# Designing a minibinder against a DprA winged helix domain

The target is a DprA winged helix domain-containing protein from Chloroflexota; the sequence may cover just one domain. The site spans its N-terminal loop, neighboring helices and a strand with its adjoining loop.

Target sequence: MPRREWSRPFPEIKAQILRVLQTDTAHSSDTLVQATGLPFEDVISALRMLRHSGELDFEPEWAGEGVMSAAHNVRLREPNPSSQDH

Starting binder, 94 residues: SPITVRITPRGDRVIVRLESDDPRDRPIIRNLAQFLADYIEHGLGPNVTVEENPDGSITVTIEAPRSRIREAKRAAADLFRAQPIGRIEVRVEN

The two are predicted to dock like this:
């Protein structure tokens, strides 16, 4: 099966998302798509990766088992890892 | 029906096999395999391949230096154990 291709190098995608999250504005996957201009699939995939690595957090919305359709209340993670939603 | 994830070190590789007896799980297995491949590639380095087998199972092959095989094995196991899918059964081999 073909691997999903990123629209640009992942470090650039990560930097764009993290830069937007440094504002005081509430963010969702939708507002991050709007603010960065990145494709929806890039934003969703990057958010899952960055939450798993502990760099940010959000409340996921699932379209089914294991298929994330949206992320809400996206925010940079504080050093304390107590806020994961599974 | 469980989704079985078997994680096996083999020399300079970690072999991750995802399977289920239920063909309705194939989109879930594909999504999980892609997530693992992307996460490992951008955290541990390149050389991750994903192959869908004729029976619908998926094999993800992670190539890593021998000194990093234990780390790759643990990263894969941690990823699947963190998924909000309670019927995933992770089997880690030494």
């Amino acid at each position: 099966m073909p691997r999903r291709e990123w629209s640009r190098p992942f470090p650039e995608i990560k930097a764009q998302i993290l830069r937007v999250l440094q504002t005081d504005t509430a963010h969702s996957s939708d507002t991050l798509v709007q603010a960065t201009g990145l494709p929806f699939e890039d934003v969703i995939s990057a958010l899952r990766m960055l939450r798993h690595s502990g760099e940010l957090d959000f409340e996921p919305e699932w379209a089914g088992e294991g298929v994330m359709s949206a992320a809400h209340n996206v925010r940079l993670r504080e050093p304390n890892p107590s806020s994961q939603d599974h | 029906s469980p989704i079985t994830v078997r994680i096996t070190p083999r020399g300079d590789r970690v072999i991750v096999r995802l399977e289920s007896d239920d063909p309705r799980d194939r989109p879930i297995i594909r999504n999980l395999a892609q997530f693992l491949a992307d996460y490992i590639e951008h955290g541990l380095g390149p050389n991750v391949t994903v192959e869908e087998n004729p029976d619908g199972s998926i094999t993800v092959t992670i190539e890593a230096p021998r000194s990093r095989i234990r780390e790759a094995k643990r990263a894969a196991a941690d990823l699947f154990r963190a998924q909000p899918i309670g019927r995933i059964e992770v089997r880690v081999e030494n």

All structures and binding outcomes here come from computer prediction, not experiment. Each candidate is compared with the working design, the best so far. Residues are the binder's unless marked as the target's.

## p.Phe35Leu

Problem: Phe35, in helix 1, lies against target Arg48 and Met49. Will leucine serve?

Solution: The candidate ranks far lower. Leu35 keeps only target Arg48, Tyr39 leaves target Met49, and Asn31 loses its hydrogen bond to target Arg48. Reduced coverage of the methionine may be costly here.

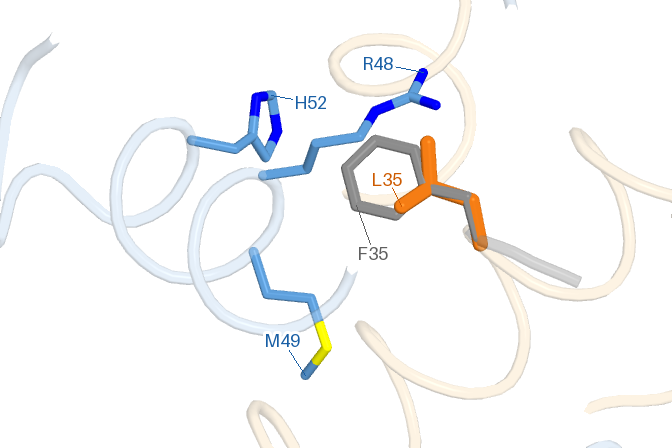
The p.Phe35Leu mutation (old side chain gray, new orange) beside target Arg48, Met49 and His52 (blue). These views use one predicted model apiece and draw its polar contacts as dashes; the discussion ignores those that don't recur across predictions.

## p.His42Tyr, p.Val48Pro, p.Ala82Arg

Problem: His42 contacts target Trp6, Phe10 and Met49, hydrogen-bonding to the tryptophan. Val48 makes a backbone hydrogen bond to target Arg3, and Ala82 grazes target His52. How does replacing them fare?

Solution: The calculation strongly disfavors it. Tyr42 retains the packing without the hydrogen bond, and Gln34 releases target Pro2. Pro48 keeps its backbone bond and Arg82 gains one to target His52's backbone. No single mutation can be blamed.

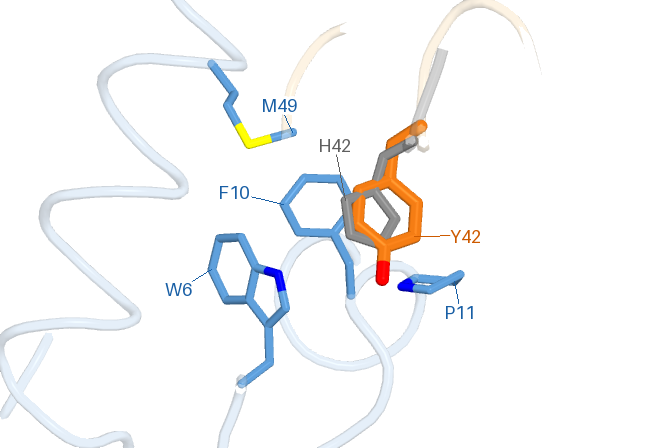
The p.His42Tyr mutation with target Trp6, Phe10 and Met49.

## p.Asn31Trp, p.Tyr39Leu, p.Pro84Trp

Problem: Asn31 hydrogen-bonds to target Arg48, Tyr39 covers target Met49 and His52, and Pro84 meets target Trp62. What follows from these mutations?

Solution: They are predicted to impair binding severely. The binder has no reliable placement, so contacts cannot explain the result.

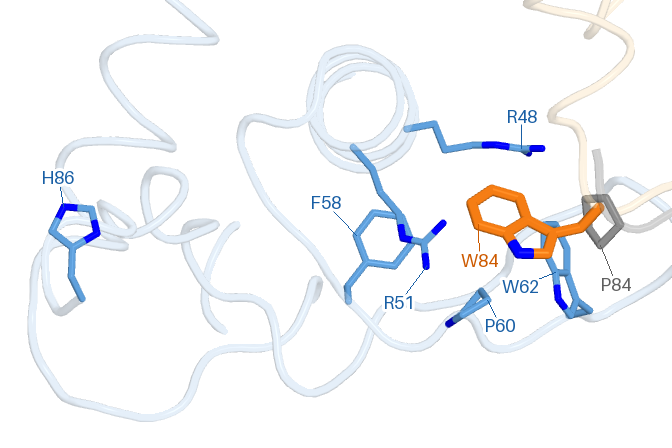
The p.Pro84Trp mutation near target Arg48, Pro60 and Trp62.

## p.Gly43Met

Problem: Gly43, in helix 1, makes no lasting target contact. What does adding a side chain do?

Solution: It is predicted to improve binding, and the mutation is carried forward. Met43 reaches target Phe10 and Met49. Burying this nonpolar patch probably outweighs the loss of Asn31's hydrogen bond to target Arg48.

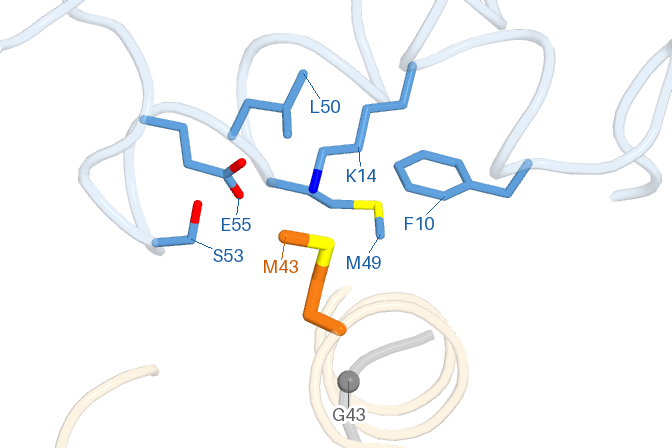
The p.Gly43Met mutation with target Phe10, Met49 and Leu50.

## p.Asn31Phe, p.Asn47Lys, p.Arg91Phe

Problem: Asn31 now brushes target Gly66 and Val67, while Asn47 and Arg91 lie off the interface. Do these replacements matter?

Solution: The ranking is essentially unchanged, so the working design stays. Phe31 rests on target Arg48 and Asp25 leaves the like-charged target Glu65, without evident net benefit. Lys47 and Phe91 make no steady contact.

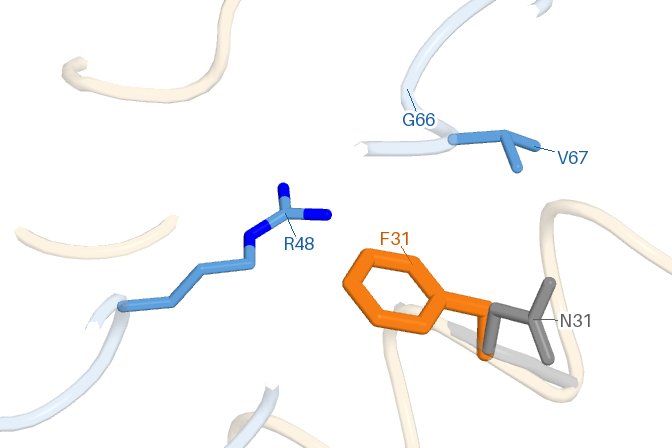
The p.Asn31Phe mutation with target Arg48, Gly66 and Val67.

## p.Asn47Lys, p.Val50Leu, p.Phe80Met

Problem: Val50, in strand 3, touches target Met1 and Arg3; Asn47 and Phe80 have no steady target partners. How does this combination compare?

Solution: It ranks higher and becomes the working design. Leu50 keeps the same partners, perhaps fitting them more snugly, while Lys47 and Met80 remain off the interface. Asp25 again leaves target Glu65. The credit cannot be assigned to one mutation.

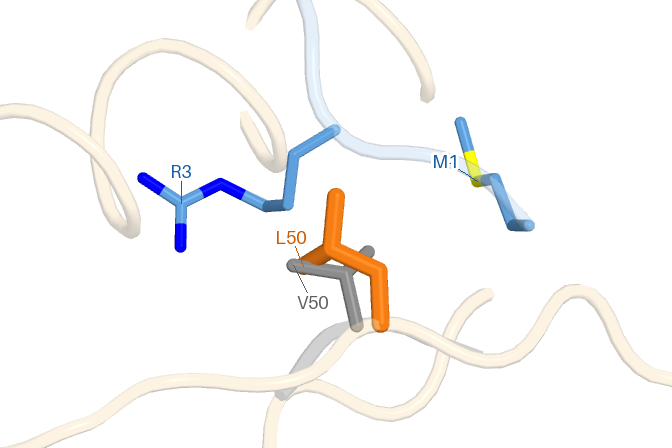
The p.Val50Leu mutation with target Met1 and Arg3.

## p.Ile85Arg

Problem: Ile85, in a loop, sits against target Glu65 and Gly66. Does a positive charge suit this spot?

Solution: The mutation is predicted to destabilize the complex. Arg85 only skims those residues and forms no salt bridge. Lost packing probably matters more than Asn31's regained hydrogen bond to target Arg48.

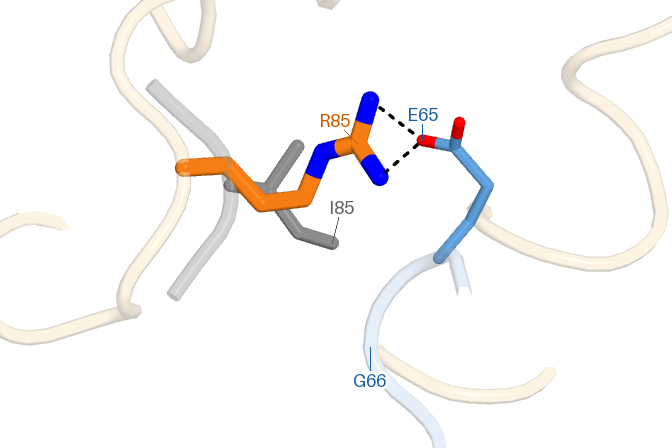
The p.Ile85Arg mutation with target Glu65 and Gly66.

## p.Gln34Leu, p.Ala37Tyr, p.Asp78Asn

Problem: Gln34 hydrogen-bonds to the backbone of target Pro2 and Arg4, Ala37 touches target Arg3, and Asp78 grazes target His52. What happens when all change?

Solution: The candidate is disfavored by the calculation. Leu34, whose side chain cannot hydrogen-bond, touches only target Met1. Tyr37 bonds to target Arg3, but Asp38 and Val48 lose their bonds to it; Asn78 changes little. The polar network seems disrupted.

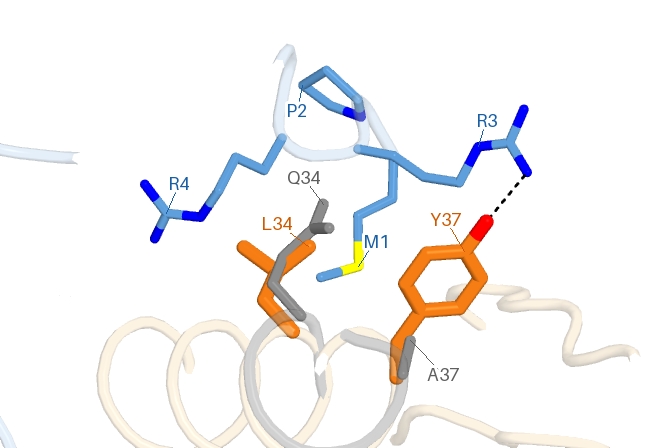
The p.Gln34Leu and p.Ala37Tyr mutations with target Met1, Pro2, Arg3 and Arg4.

## p.Phe35Leu

Problem: Phe35 still contacts target Arg48 and Met49. How does leucine fare in the current working design?

Solution: This time it ranks about level, and is not kept. Leu35 again misses target Met49, and Asp25 approaches target Glu65. Met43 may now compensate by covering the methionine, though the designs also differ elsewhere.

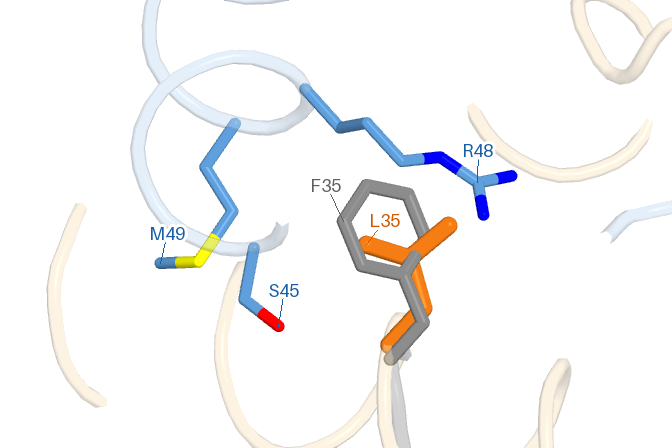
The p.Phe35Leu mutation with target Ser45, Arg48 and Met49.

## p.Tyr39Leu, p.His42Tyr, p.Ala82Gly

Problem: Tyr39 contacts target Met49 and His52, His42 contacts target Trp6, Phe10 and Met49, and Ala82 skims target His52. What is the combined effect?

Solution: The complex is predicted to be greatly destabilized. Leu39 keeps its partners and Gly82 has none. Tyr42 leaves target Trp6 and hydrogen-bonds to target Lys14 and Glu55, while Met43 loses its packing. The larger ring may displace Met43, but it is never tested alone.

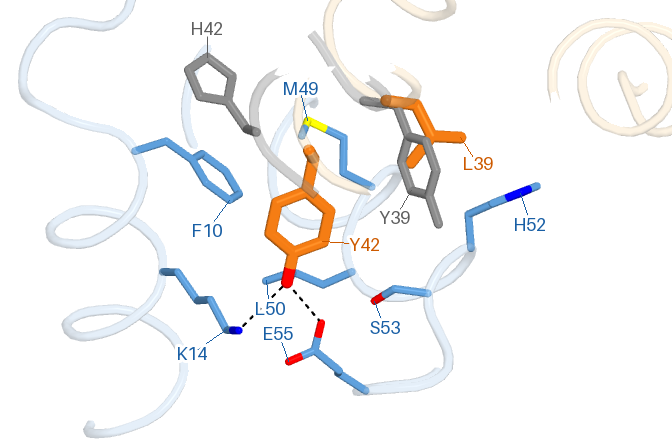
The p.His42Tyr and p.Tyr39Leu mutations with target Phe10, Lys14, Met49, His52 and Glu55.

## p.Glu52Arg

Problem: Glu52, in strand 3, lies against target Met1. Does reversing its charge matter?

Solution: The calculation is roughly indifferent, and Glu52 stays. Arg52 scarcely reaches target Met1, suggesting that this contact contributes little.

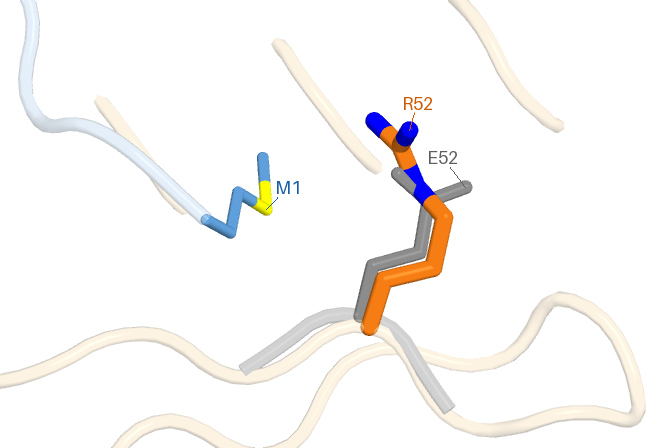
The p.Glu52Arg mutation with target Met1.

## p.Ala37Glu, p.Asp38Tyr, p.Pro84Tyr

Problem: Ala37 touches target Arg3 and Pro84 touches target Trp62. Asp38 forms salt bridges with target Arg3 and Arg4 and contacts target Trp6 and Met49. Can the acid move to position 37?

Solution: This candidate ranks far lower. Glu37 pairs with target Arg3 and Tyr84 keeps target Trp62. Tyr38 bonds to target Arg4's backbone but cannot form salt bridges, and Gln34 loses its backbone bonds. The acid's position probably matters, though the mutations are not separated.

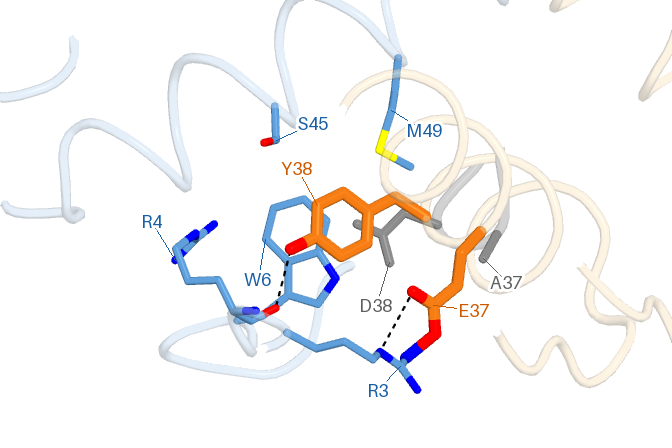
The p.Asp38Tyr and p.Ala37Glu mutations with target Arg3, Arg4, Trp6 and Met49.

## p.Arg30Lys

Problem: Arg30, in helix 1, rests on target Met1. Is lysine any different?

Solution: Predicted binding hardly moves, and Arg30 stays. Lys30 makes the same contact, presumably through its similar aliphatic stem.

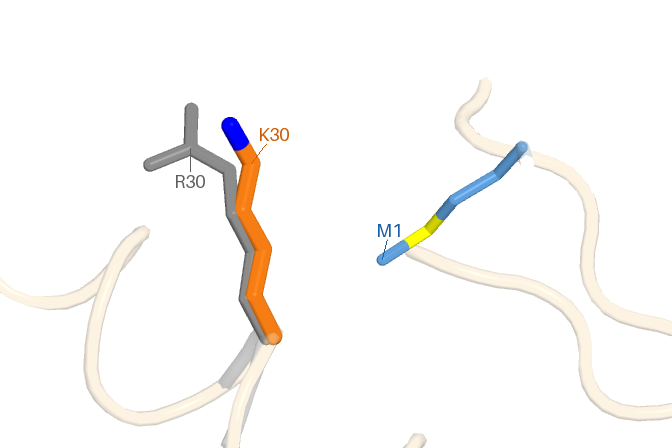
The p.Arg30Lys mutation with target Met1.

## p.Asp38His, p.Val48Ala, p.Leu50Phe

Problem: Asp38's charge, Val48's backbone and Leu50's side chain all engage target Arg3. How do their replacements compare?

Solution: They are predicted to impair binding greatly. His38 keeps target Trp6 and Met49 but makes no salt bridges, and Ala48 loses contact. Phe50 keeps its partners, yet Gln34 and Ala37 leave target Arg3. Together the mutations appear to loosen the target's N-terminal loop.

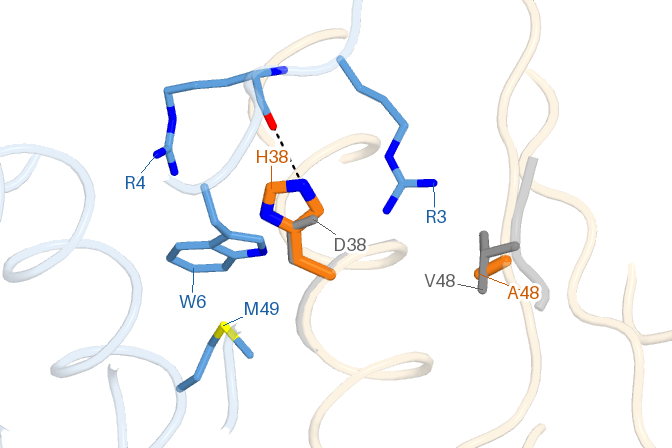
The p.Asp38His and p.Val48Ala mutations with target Arg3, Arg4, Trp6 and Met49.

## p.Phe35Met

Problem: Can a flexible methionine replace Phe35 against target Arg48 and Met49?

Solution: The candidate ranks about the same and is not adopted. Like leucine, Met35 touches only target Arg48, again suggesting that the ring is dispensable in this background.

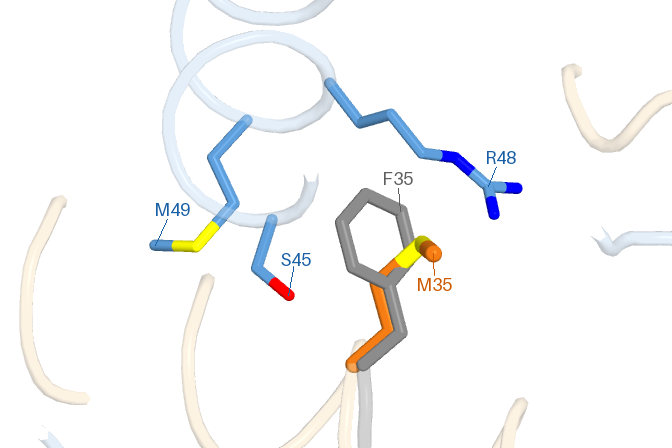
The p.Phe35Met mutation with target Ser45, Arg48 and Met49.

## p.Ala37Asp

Problem: Ala37 sits against target Arg3. What does an extra acid do here?

Solution: The calculation disfavors it. Asp37 gains a salt bridge with target Arg3, but Asp38 loses its own, and Gln34 loses hold of target Arg3 and Arg4. The new acid seems to compete with the existing network.

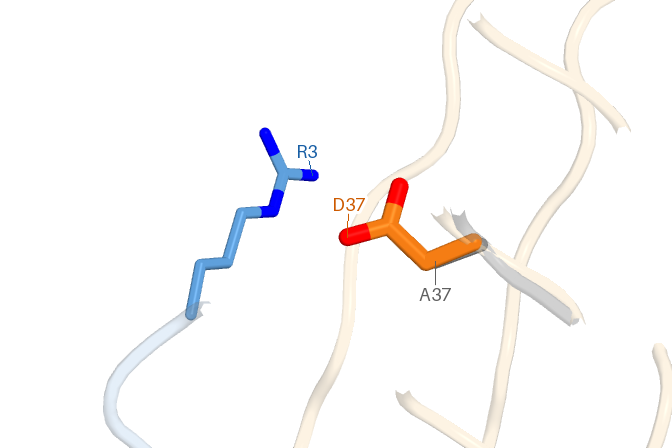
The p.Ala37Asp mutation with target Arg3.

## p.Asp38His, p.Leu79Asn, p.Ile85His

Problem: Asp38 pairs with target Arg3 and Arg4, Leu79 contacts target His52, and Ile85 contacts target Glu65 and Gly66. How does this set rank?

Solution: It ranks far lower. His38 trades the salt bridges for a hydrogen bond to target Arg4's backbone, Asn79 only brushes target His52, and His85 adds a bond to target Gly66's backbone. Losing the acid is a plausible cause, though not an isolated one.

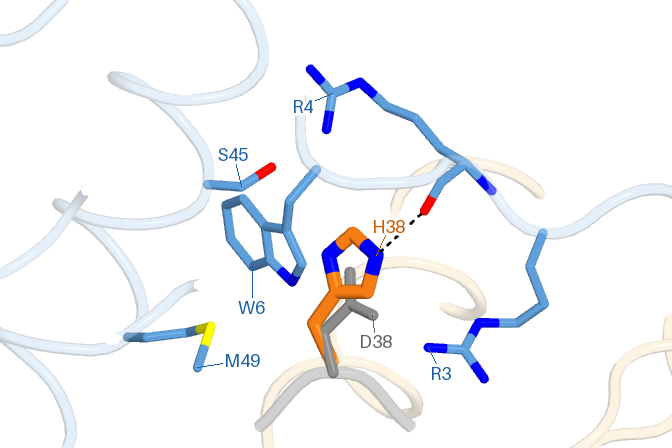
The p.Asp38His mutation with target Arg3, Arg4, Trp6 and Met49.

## The final design

The best design carries p.Gly43Met, p.Asn47Lys, p.Val50Leu and p.Phe80Met. It ranks far higher than the start, and its interface is predicted with confidence.

Final sequence: SPITVRITPRGDRVIVRLESDDPRDRPIIRNLAQFLADYIEHMLGPKVTLEENPDGSITVTIEAPRSRIREAKRAAADLMRAQPIGRIEVRVEN

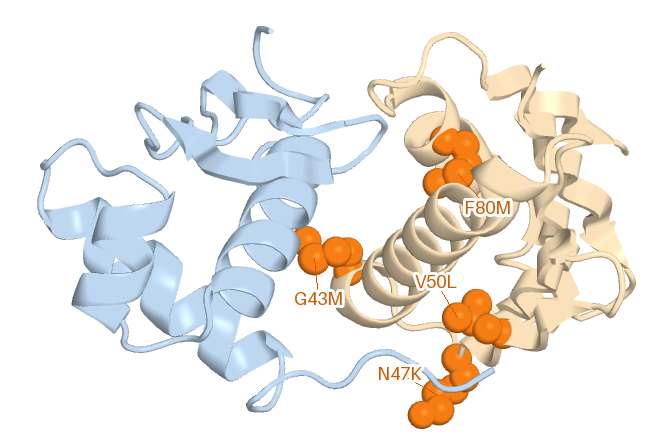
The final complex, with the target pale blue, the binder pale orange and side chains that differ from the start as orange spheres.

## What the predictions favor

At the target's arginine-bearing N-terminal loop, the predictions favor an acid at binder position 38, glutamine at 34 for backbone hydrogen bonds, and a small alanine at 37. Glu41, Val48's backbone and Leu50 complete the hold on target Arg3.

At target Phe10 and Met49, they favor nonpolar packing from Met43, the clearest single gain, alongside His42. Phe35 and Tyr39 extend this surface, and Ile85 covers target Glu65 and Gly66. Positions 30 and 52 tolerate the changes tried, while the tolerance of position 35 depends on the background.

Aspartate at 37 and arginine at 85 are each disfavored alone. Candidates that remove Asp38 or introduce Tyr42 all rank far lower, although always with other mutations present. New polar contacts are best avoided where they displace existing ones.